# Reshaping a minibinder for ribosome-binding factor A

Target, ribosome-binding factor A from candidate-phyla bacteria: MSTRQEKVNSLIQQLISQHLVEDKPEGITGLVTVTAVDVSGDLEHAKIFFSSLGQDPQDVLEILKKNIYEIQGVLYNKLEMKKVPRIAFISDSSGEYAEYISKVLKKLHGD

Starting binder, 70 residues: SKLKILEEATDDFEKEIKEKDFSLSDKFIVVDLYLYIAKEFPENKKATKKYNKKYKSLYKKVQKEKKLQQ

This is the structural model for those sequences.
């Protein structure tokens, strides 16, 4: 992986994670964390791996898909690149700490 | 309270990180959890300031760790 790809991966991860916490799409009730970004060598596409905490990951994936143009717009406005990678969200496997936080967030949401 | 429950979860992480090897993914979750707390309770200026600091500090460490693994 090139240094340019590594820099783009990090910038995309930062921008998307921050957006999903600060200005989360309607319907997201838990925490959505970007765990990895894999931009293609030609920088035209990026896979965004995420964990959904306190909400069903398939439900979150559908919400992200519905809002993909808004999220893509964040990259267009914030990346200092002439060409912005097209993004696709992929649900990541959860770890032990992720499961713990999911339970905490579900309790806070009103169980 | 909602804030206290979240603070306890992050305090548990901070105690255990010295004794456990947390994955990179788990550390990014904590990064975002700190930011979540800082934004969720805007009327609590102490918590906002505290967790924004924790967010910035851990984010730098985790990004550095990620680069070393590449």
């Amino acid at each position: 992986m090139s240094t340019r790809q590594e820099k783009v991966n990090s910038l995309i991860q930062q921008l998307i994670s921050q957006h999903l916490v600060e200005d989360k799409p309607e319907g997201i009730t838990g925490l959505v964390t970007v765990t990895a970004v894999d931009v293609s060598g030609d920088l035209e596409h990026a896979k965004i791996f995420f964990s959904s905490l306190g909400q069903d990951p398939q439900d979150v994936l559908e919400i992200l898909k519905k809002n993909i143009y808004e999220i893509q717009g964040v990259l267009y406005n914030k990346l200092e690149m002439k060409k912005v990678p097209r993004i696709a969200f992929i649900s990541d496997s959860s770890g032990e700490y992720a499961e713990y936080i999911s339970k905490v967030l579900k309790k806070l949401h009103g169980d | 309270s909602k804030l206290k429950i979240l603070e306890e979860a992050t305090d548990d992480f901070e105690k255990e990180i010295k004794e456990k090897d947390f994955s990179l993914s788990d550390k990014f979750i904590v990064v975002d959890l700190y930011l979540y707390i800082a934004k969720e309770f805007p009327e609590n200026k102490k918590a906002t300031k505290k967790y924004n600091k924790k967010y910035k500090s851990l984010y730098k460490k985790v990004q550095k760790e990620k680069k070393l693994q590449q």

The binder has three helices. Helix 2 crosses the target's strand residues L31, T33 and T35 and reaches its helical residues Q13, Q18, V21 and E22. Helix 1 lies along the target helix carrying Y97 to L108, while helix 3 meets target Q13 and Q14.

Nothing here is measured experimentally: structures and binding effects alike are computational predictions. Each step makes one or more replacements in the incumbent, the best design so far.

## Along the target's first helix

Problem 1. State whether Q63M, in helix 3, is predicted to be favourable or unfavourable for binding.

Solution. Neither; it looks neutral. Glutamine only grazes target S10, whereas methionine rests against it, and binder Y55 gains a hydrogen bond to target Q18. A small polar serine may offer methionine little to bury. The starting design remains the incumbent.

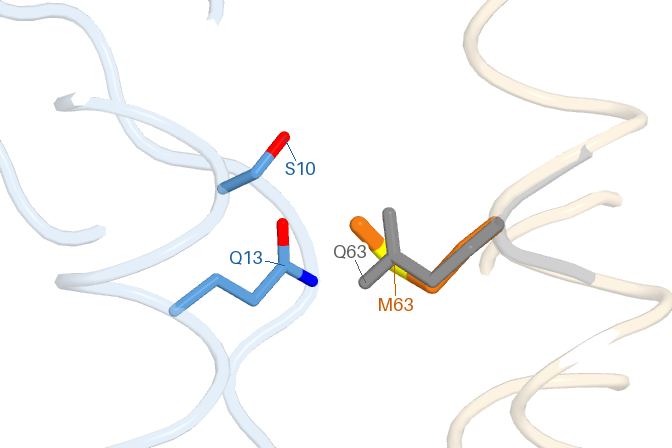
Q63M beside target S10 and Q13, with the old side chain gray, the new one orange and target residues blue. Here and below, any dashes link polar atoms that lie close in one sampled model; the text counts only contacts that most of the models share.

Problem 2. Is the helix 2 variant L35F expected to bind worse than the incumbent?

Solution. No, they're comparable. The ring keeps leucine's contacts with target Q18 and V21 and extends to E22. Nearby, target V21 gains contact with binder Y36 but loses it with binder D32. The extra bulk seems to rearrange packing without improving it, and leucine stays.

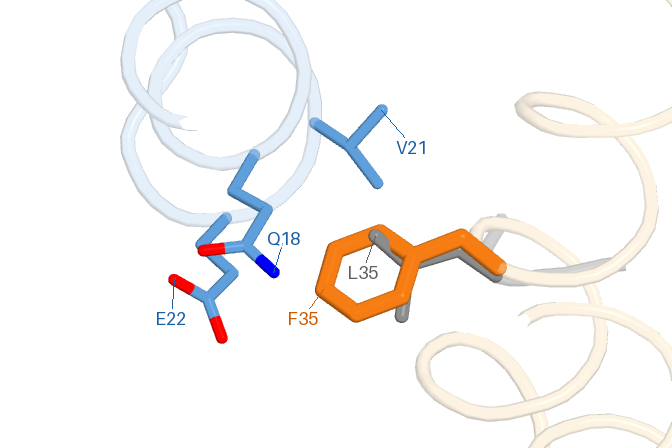
L35F with target Q18, V21 and E22.

Problem 3. What's Y59F, in helix 3, likely to do to binding?

Solution. Likely nothing. Either ring lies against target Q14, suggesting that the hydroxyl is dispensable here. Binder Q63 gains a hydrogen bond to target S10, but the incumbent stands.

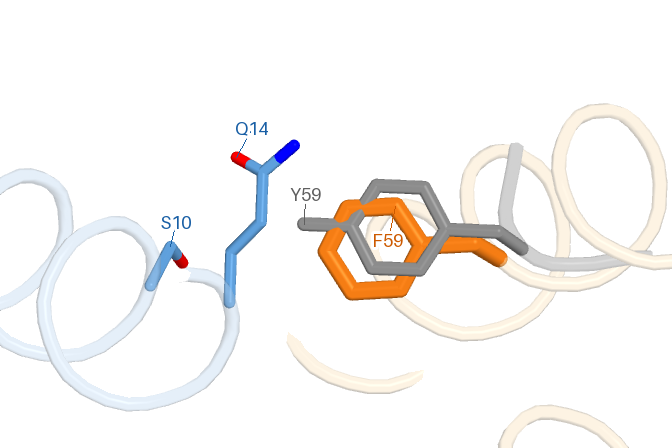
Y59F with target S10 and Q14.

## Near the target's C-terminus

Problem 4. State whether K2F with L6V, in helix 1, is predicted to be favourable or unfavourable.

Solution. Unfavourable. Both original side chains lean on target L108. The variant cannot be placed reliably on the target, so its contacts offer no explanation, and neither replacement can be blamed alone. Both are discarded.

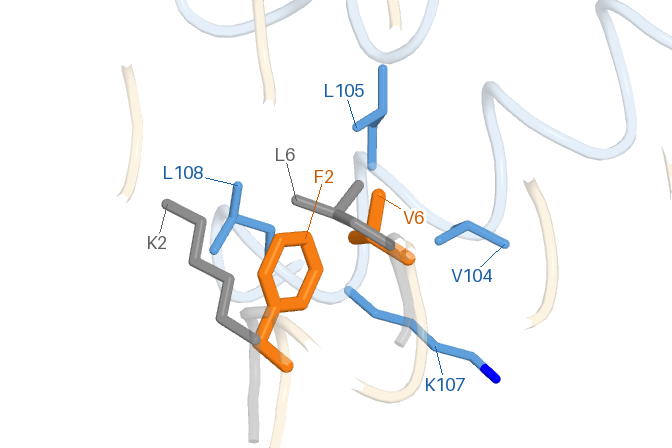
K2F and L6V with target V104, L105, K107 and L108.

Problem 5. Is the variant with I5E and K20R expected to bind worse than the incumbent?

Solution. No, they're comparable. In helix 1, glutamate preserves isoleucine's contact with target L108 and adds a salt bridge to K107. In the following loop, arginine pairs with target E96, which lysine only brushes. Surface salt bridges often just repay the cost of displacing water, which may apply here. Neither replacement is kept.

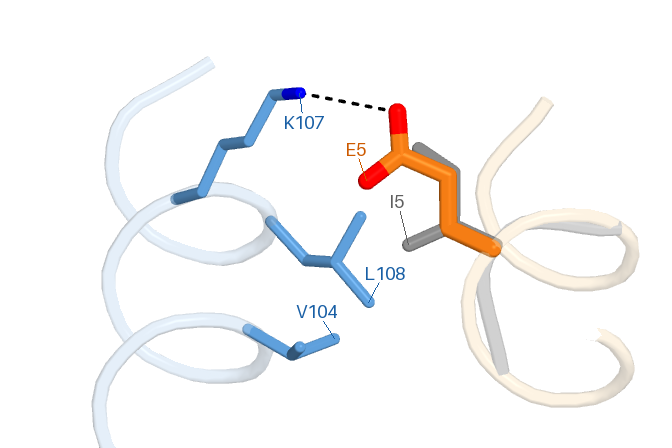
I5E with target V104, K107 and L108.

## The central helix and its neighbouring loop

Problem 6. What's D32T, in helix 2, likely to do to binding?

Solution. Likely enhance it. Like aspartate, threonine touches target L31 and T33 and hydrogen-bonds to T33, though it gives up V21. It plausibly helps by supplying that bond without burying a charge beside nonpolar residues. Elsewhere, binder S25 gains hydrogen bonds to target D92 and S94, while some packing against target Y97 disappears. D32T enters the incumbent.

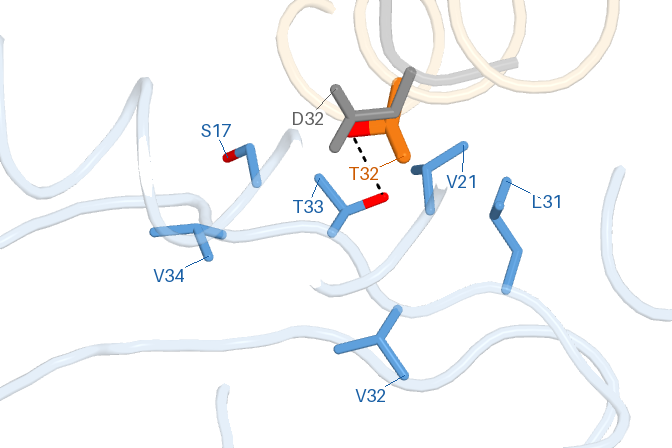
D32T with target V21, L31, T33 and their neighbours.

Problem 7. State whether F22L, in the loop before helix 2, is predicted to be favourable or unfavourable.

Solution. Neither; it looks neutral. In this comparison neither side chain makes lasting contact with the target, so exchanging one hydrophobic residue for another probably matters little. Phenylalanine stays.

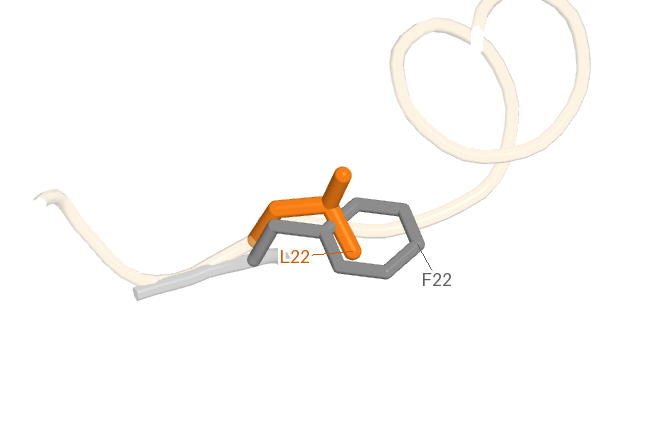
F22L, with no target residue near enough to draw.

Problem 8. Is the helix 2 variant K39V expected to bind worse than the incumbent?

Solution. No, it's predicted to be better. Lysine forms a salt bridge with target E22. Valine loses that pairing but still touches E22 and adds target V21. A compact nonpolar group may suit this spot better than a flexible charged one. Farther away, binder I29 regains target Y97, while binder S25 loses its contacts with target T35 and D92. K39V is carried forward.

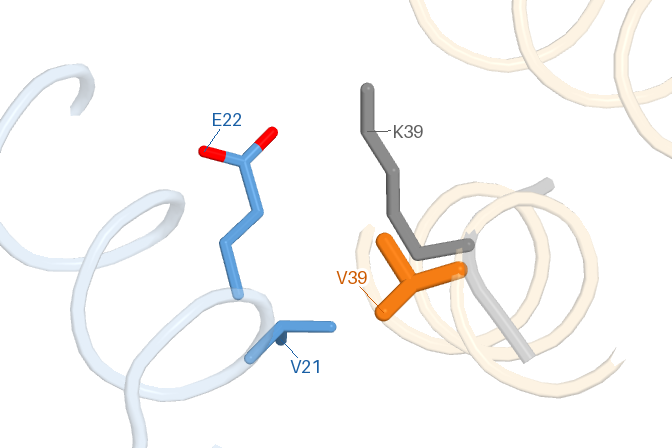
K39V with target V21 and E22.

Problem 9. What's Y36T, in helix 2, likely to do to binding?

Solution. Likely nothing. Threonine reaches target L31 as tyrosine does, and binder E40 gains a salt bridge to target K24. The large ring appears unnecessary for that contact, but without a gain, tyrosine stays.

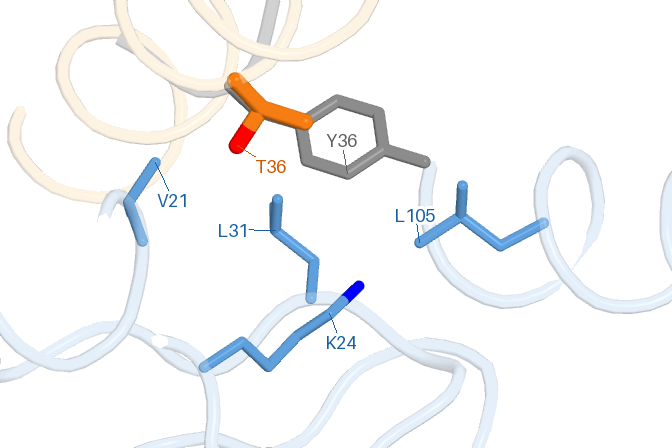
Y36T with target V21, K24, L31 and L105.

Problem 10. State whether L33D, in helix 2, is predicted to be favourable or unfavourable.

Solution. Strongly unfavourable. Leucine sits against target L31; aspartate instead hydrogen-bonds to target Y97. Helix 1 also loses its hydrogen bonds from A9 to target Y97 and from D12 to target Y100. A carboxylate in these hydrophobic surroundings probably costs far more than its new bond returns. Leucine is retained.

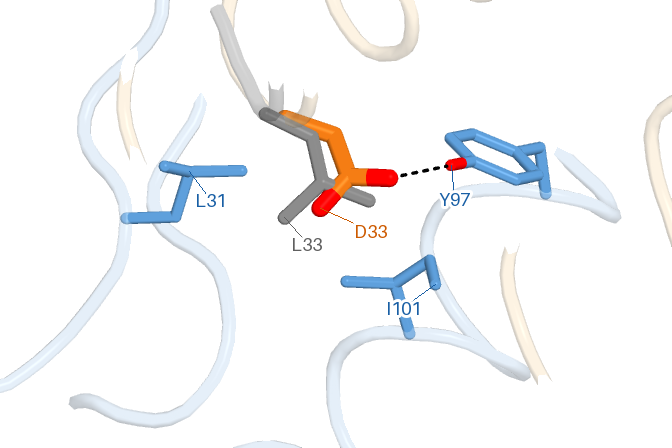
L33D with target L31, Y97 and I101.

Problem 11. Is the helix 2 variant F28N expected to bind worse than the incumbent?

Solution. Yes, far worse. Phenylalanine spans target Q13 and T35, whereas asparagine reaches only T35. Even polar residues have carbon surfaces that a ring can cover, and the small amide probably leaves this space between helix and strand underfilled. The incumbent stands.

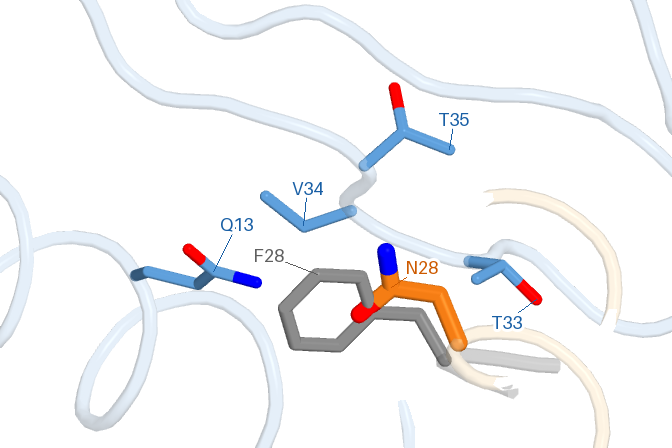
F28N with target Q13, T33, V34 and T35.

Problem 12. What are K20E and I29V together likely to do to binding?

Solution. Likely nothing. Reversing the loop charge removes a salt bridge to target E96. In helix 2, valine keeps isoleucine's contacts with target T33, L53, Y97 and A98 and adds I101, while binder D26 gains hydrogen bonds to the target backbone. The effects may be small or may cancel. Neither replacement is adopted.

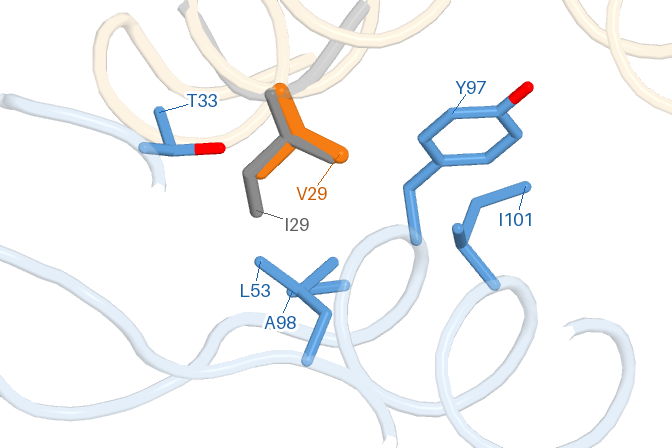
I29V with target T33, L53, Y97, A98 and I101.

Problem 13. State whether combining F28L, L35R and E40Q in helix 2 is predicted to be favourable or unfavourable.

Solution. Strongly unfavourable. In the incumbent, F28 covers target Q13 and T35, L35 meets target Q18 and V21, and E40 skims target K24. The variant has no dependable modelled position. Losing the ring may hurt, as step 11 suggests, and so may a charge beside target V21, but the causes cannot be separated. All are dropped.

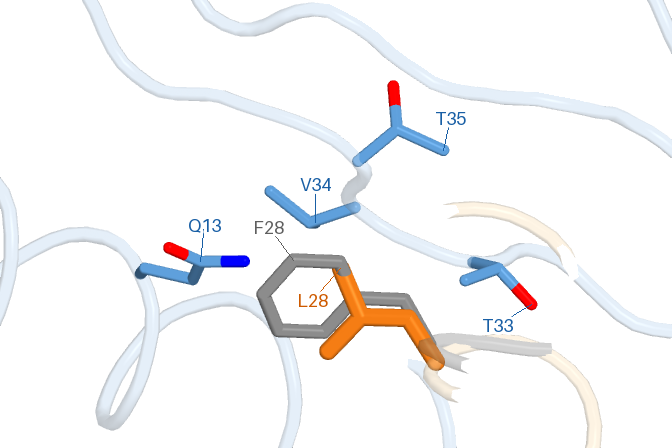
F28L with target Q13, T33, V34 and T35.

## The flanking helices and the rim

Problem 14. Is the helix 3 variant with Q63M and K66Q expected to bind worse than the incumbent?

Solution. No, it's predicted to be better. Both original residues hydrogen-bond to target Q13. Now methionine lies across target S10 and Q13, while glutamine bonds to the backbone of target T35, possibly a steadier partner than a mobile side chain. Q63M alone looks neutral in step 1, on an earlier incumbent, so the gain may come from K66Q or from the combination. Both are kept.

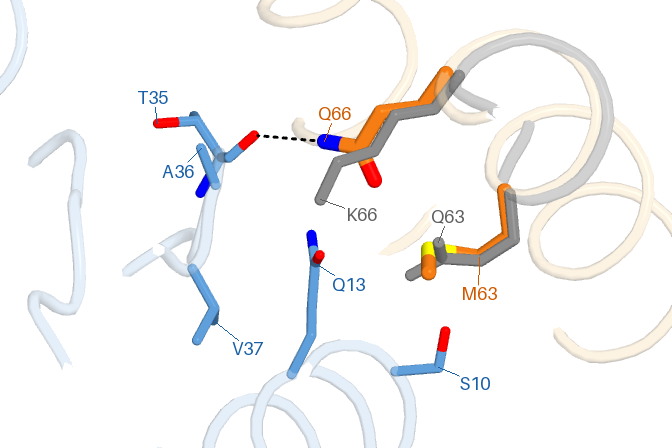
Q63M and K66Q with target S10, Q13 and T35 to V37.

Problem 15. What's N44D, in the loop after helix 2, likely to do to binding?

Solution. Likely nothing. Neither residue holds a contact with the target, so the added charge presumably faces solvent. Asparagine stays.

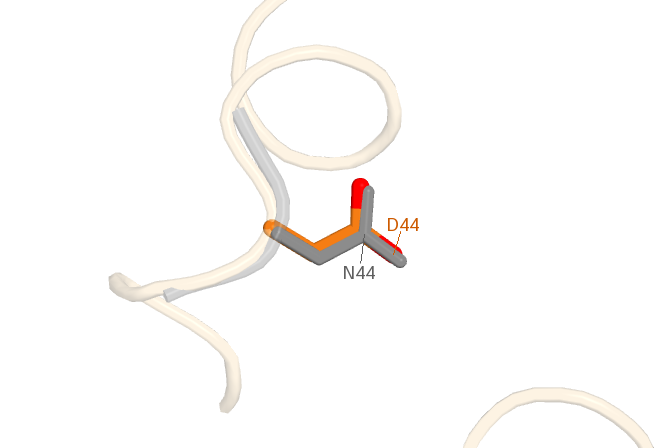
N44D, with no target residue within drawing range.

Problem 16. State whether the loop replacement K20R, now alone, is predicted to be favourable or unfavourable.

Solution. Neither; it looks neutral. In this incumbent, lysine already forms a salt bridge with target E96, and arginine reproduces it. Together with steps 5 and 12, this suggests that the pairing counts for little. Lysine remains.

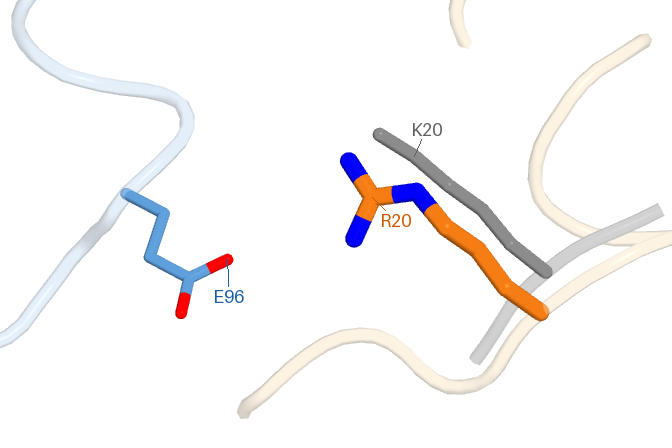
K20R with target E96.

Problem 17. Is the variant with V39M and K67G expected to bind worse than the incumbent?

Solution. Yes, far worse. Methionine presses against target V21 and E22, which valine touches only lightly in this incumbent, but binder L33 loses target L31. Position 67 scarcely reaches target E6 either way. The longer methionine might displace helix 2, or flexible glycine might weaken helix 3; the contacts do not settle which. Neither is retained.

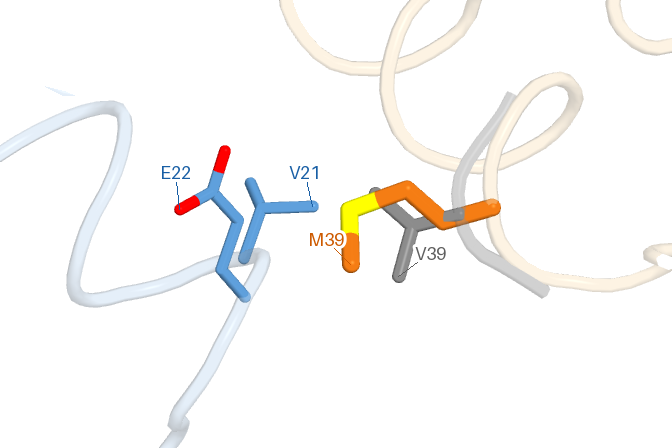
V39M with target V21 and E22.

Problem 18. What are F13L, L58Q and K67L together likely to do to binding?

Solution. Likely enhance it. In helix 1, phenylalanine meets target Y97, whereas leucine also reaches Y100 and I101, although binder A9 and D12 lose their hydrogen bonds to the target. In helix 3, position 58 has no persistent target contact before or after, and L67 grazes target S10 as well as E6. A better hydrophobic fit at position 13 is plausible, but no variant isolates it. All three are kept.

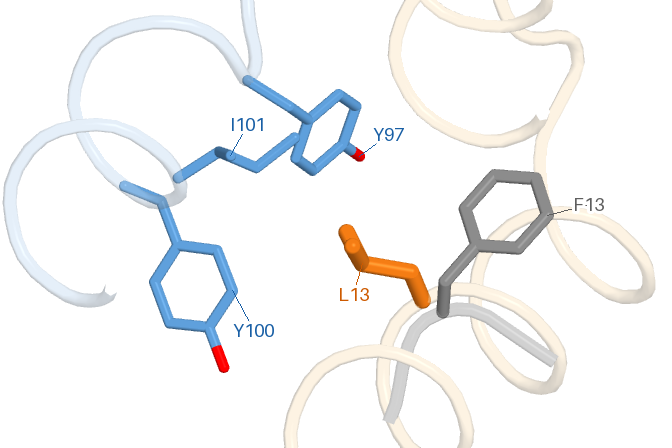
F13L with target Y97, Y100 and I101.

## The whole interface

The best design overall comes from step 18 and carries F13L, D32T, K39V, L58Q, Q63M, K66Q and K67L. It is predicted to bind far better than the starting design, and its interface is modelled with confidence.

Final binder: SKLKILEEATDDLEKEIKEKDFSLSDKFIVVTLYLYIAVEFPENKKATKKYNKKYKSQYKKVMKEQLLQQ

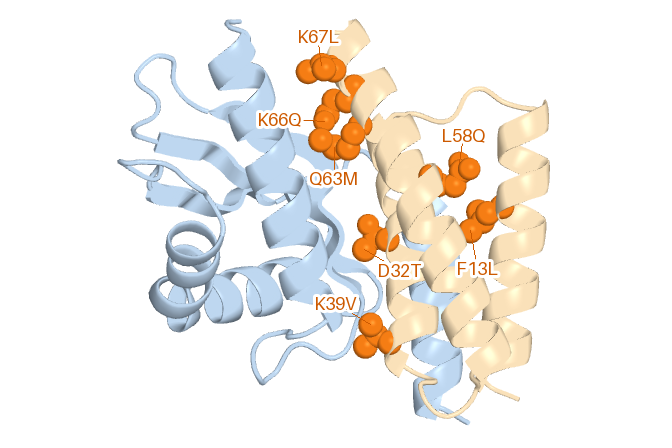
The final complex, with the target pale blue, the binder pale orange and side chains that differ from the start as orange spheres.

The predictions favour a largely nonpolar face on binder helix 2. This means an aromatic ring at 28 across target Q13 and T35, a branched hydrophobic residue at 29 against target T33 and L53, and leucine at 33 against target L31. They prefer uncharged threonine to aspartate at 32, and compact valine to lysine at 39. Binder positions 35 and 36 tolerate some change in size.

On the flanks, the favoured residues come from combined replacements, so their individual contributions are less certain. They include leucine at 13 among target Y97, Y100 and I101, methionine at 63 over target S10 and Q13, and glutamine at 66 bonding to the backbone of target T35.

Extra salt bridges at the rim bring no evident predicted benefit. The predictions argue against aspartate at binder position 33 and a small polar residue at 28, and against the combinations K2F with L6V, V39M with K67G, and F28L with L35R and E40Q.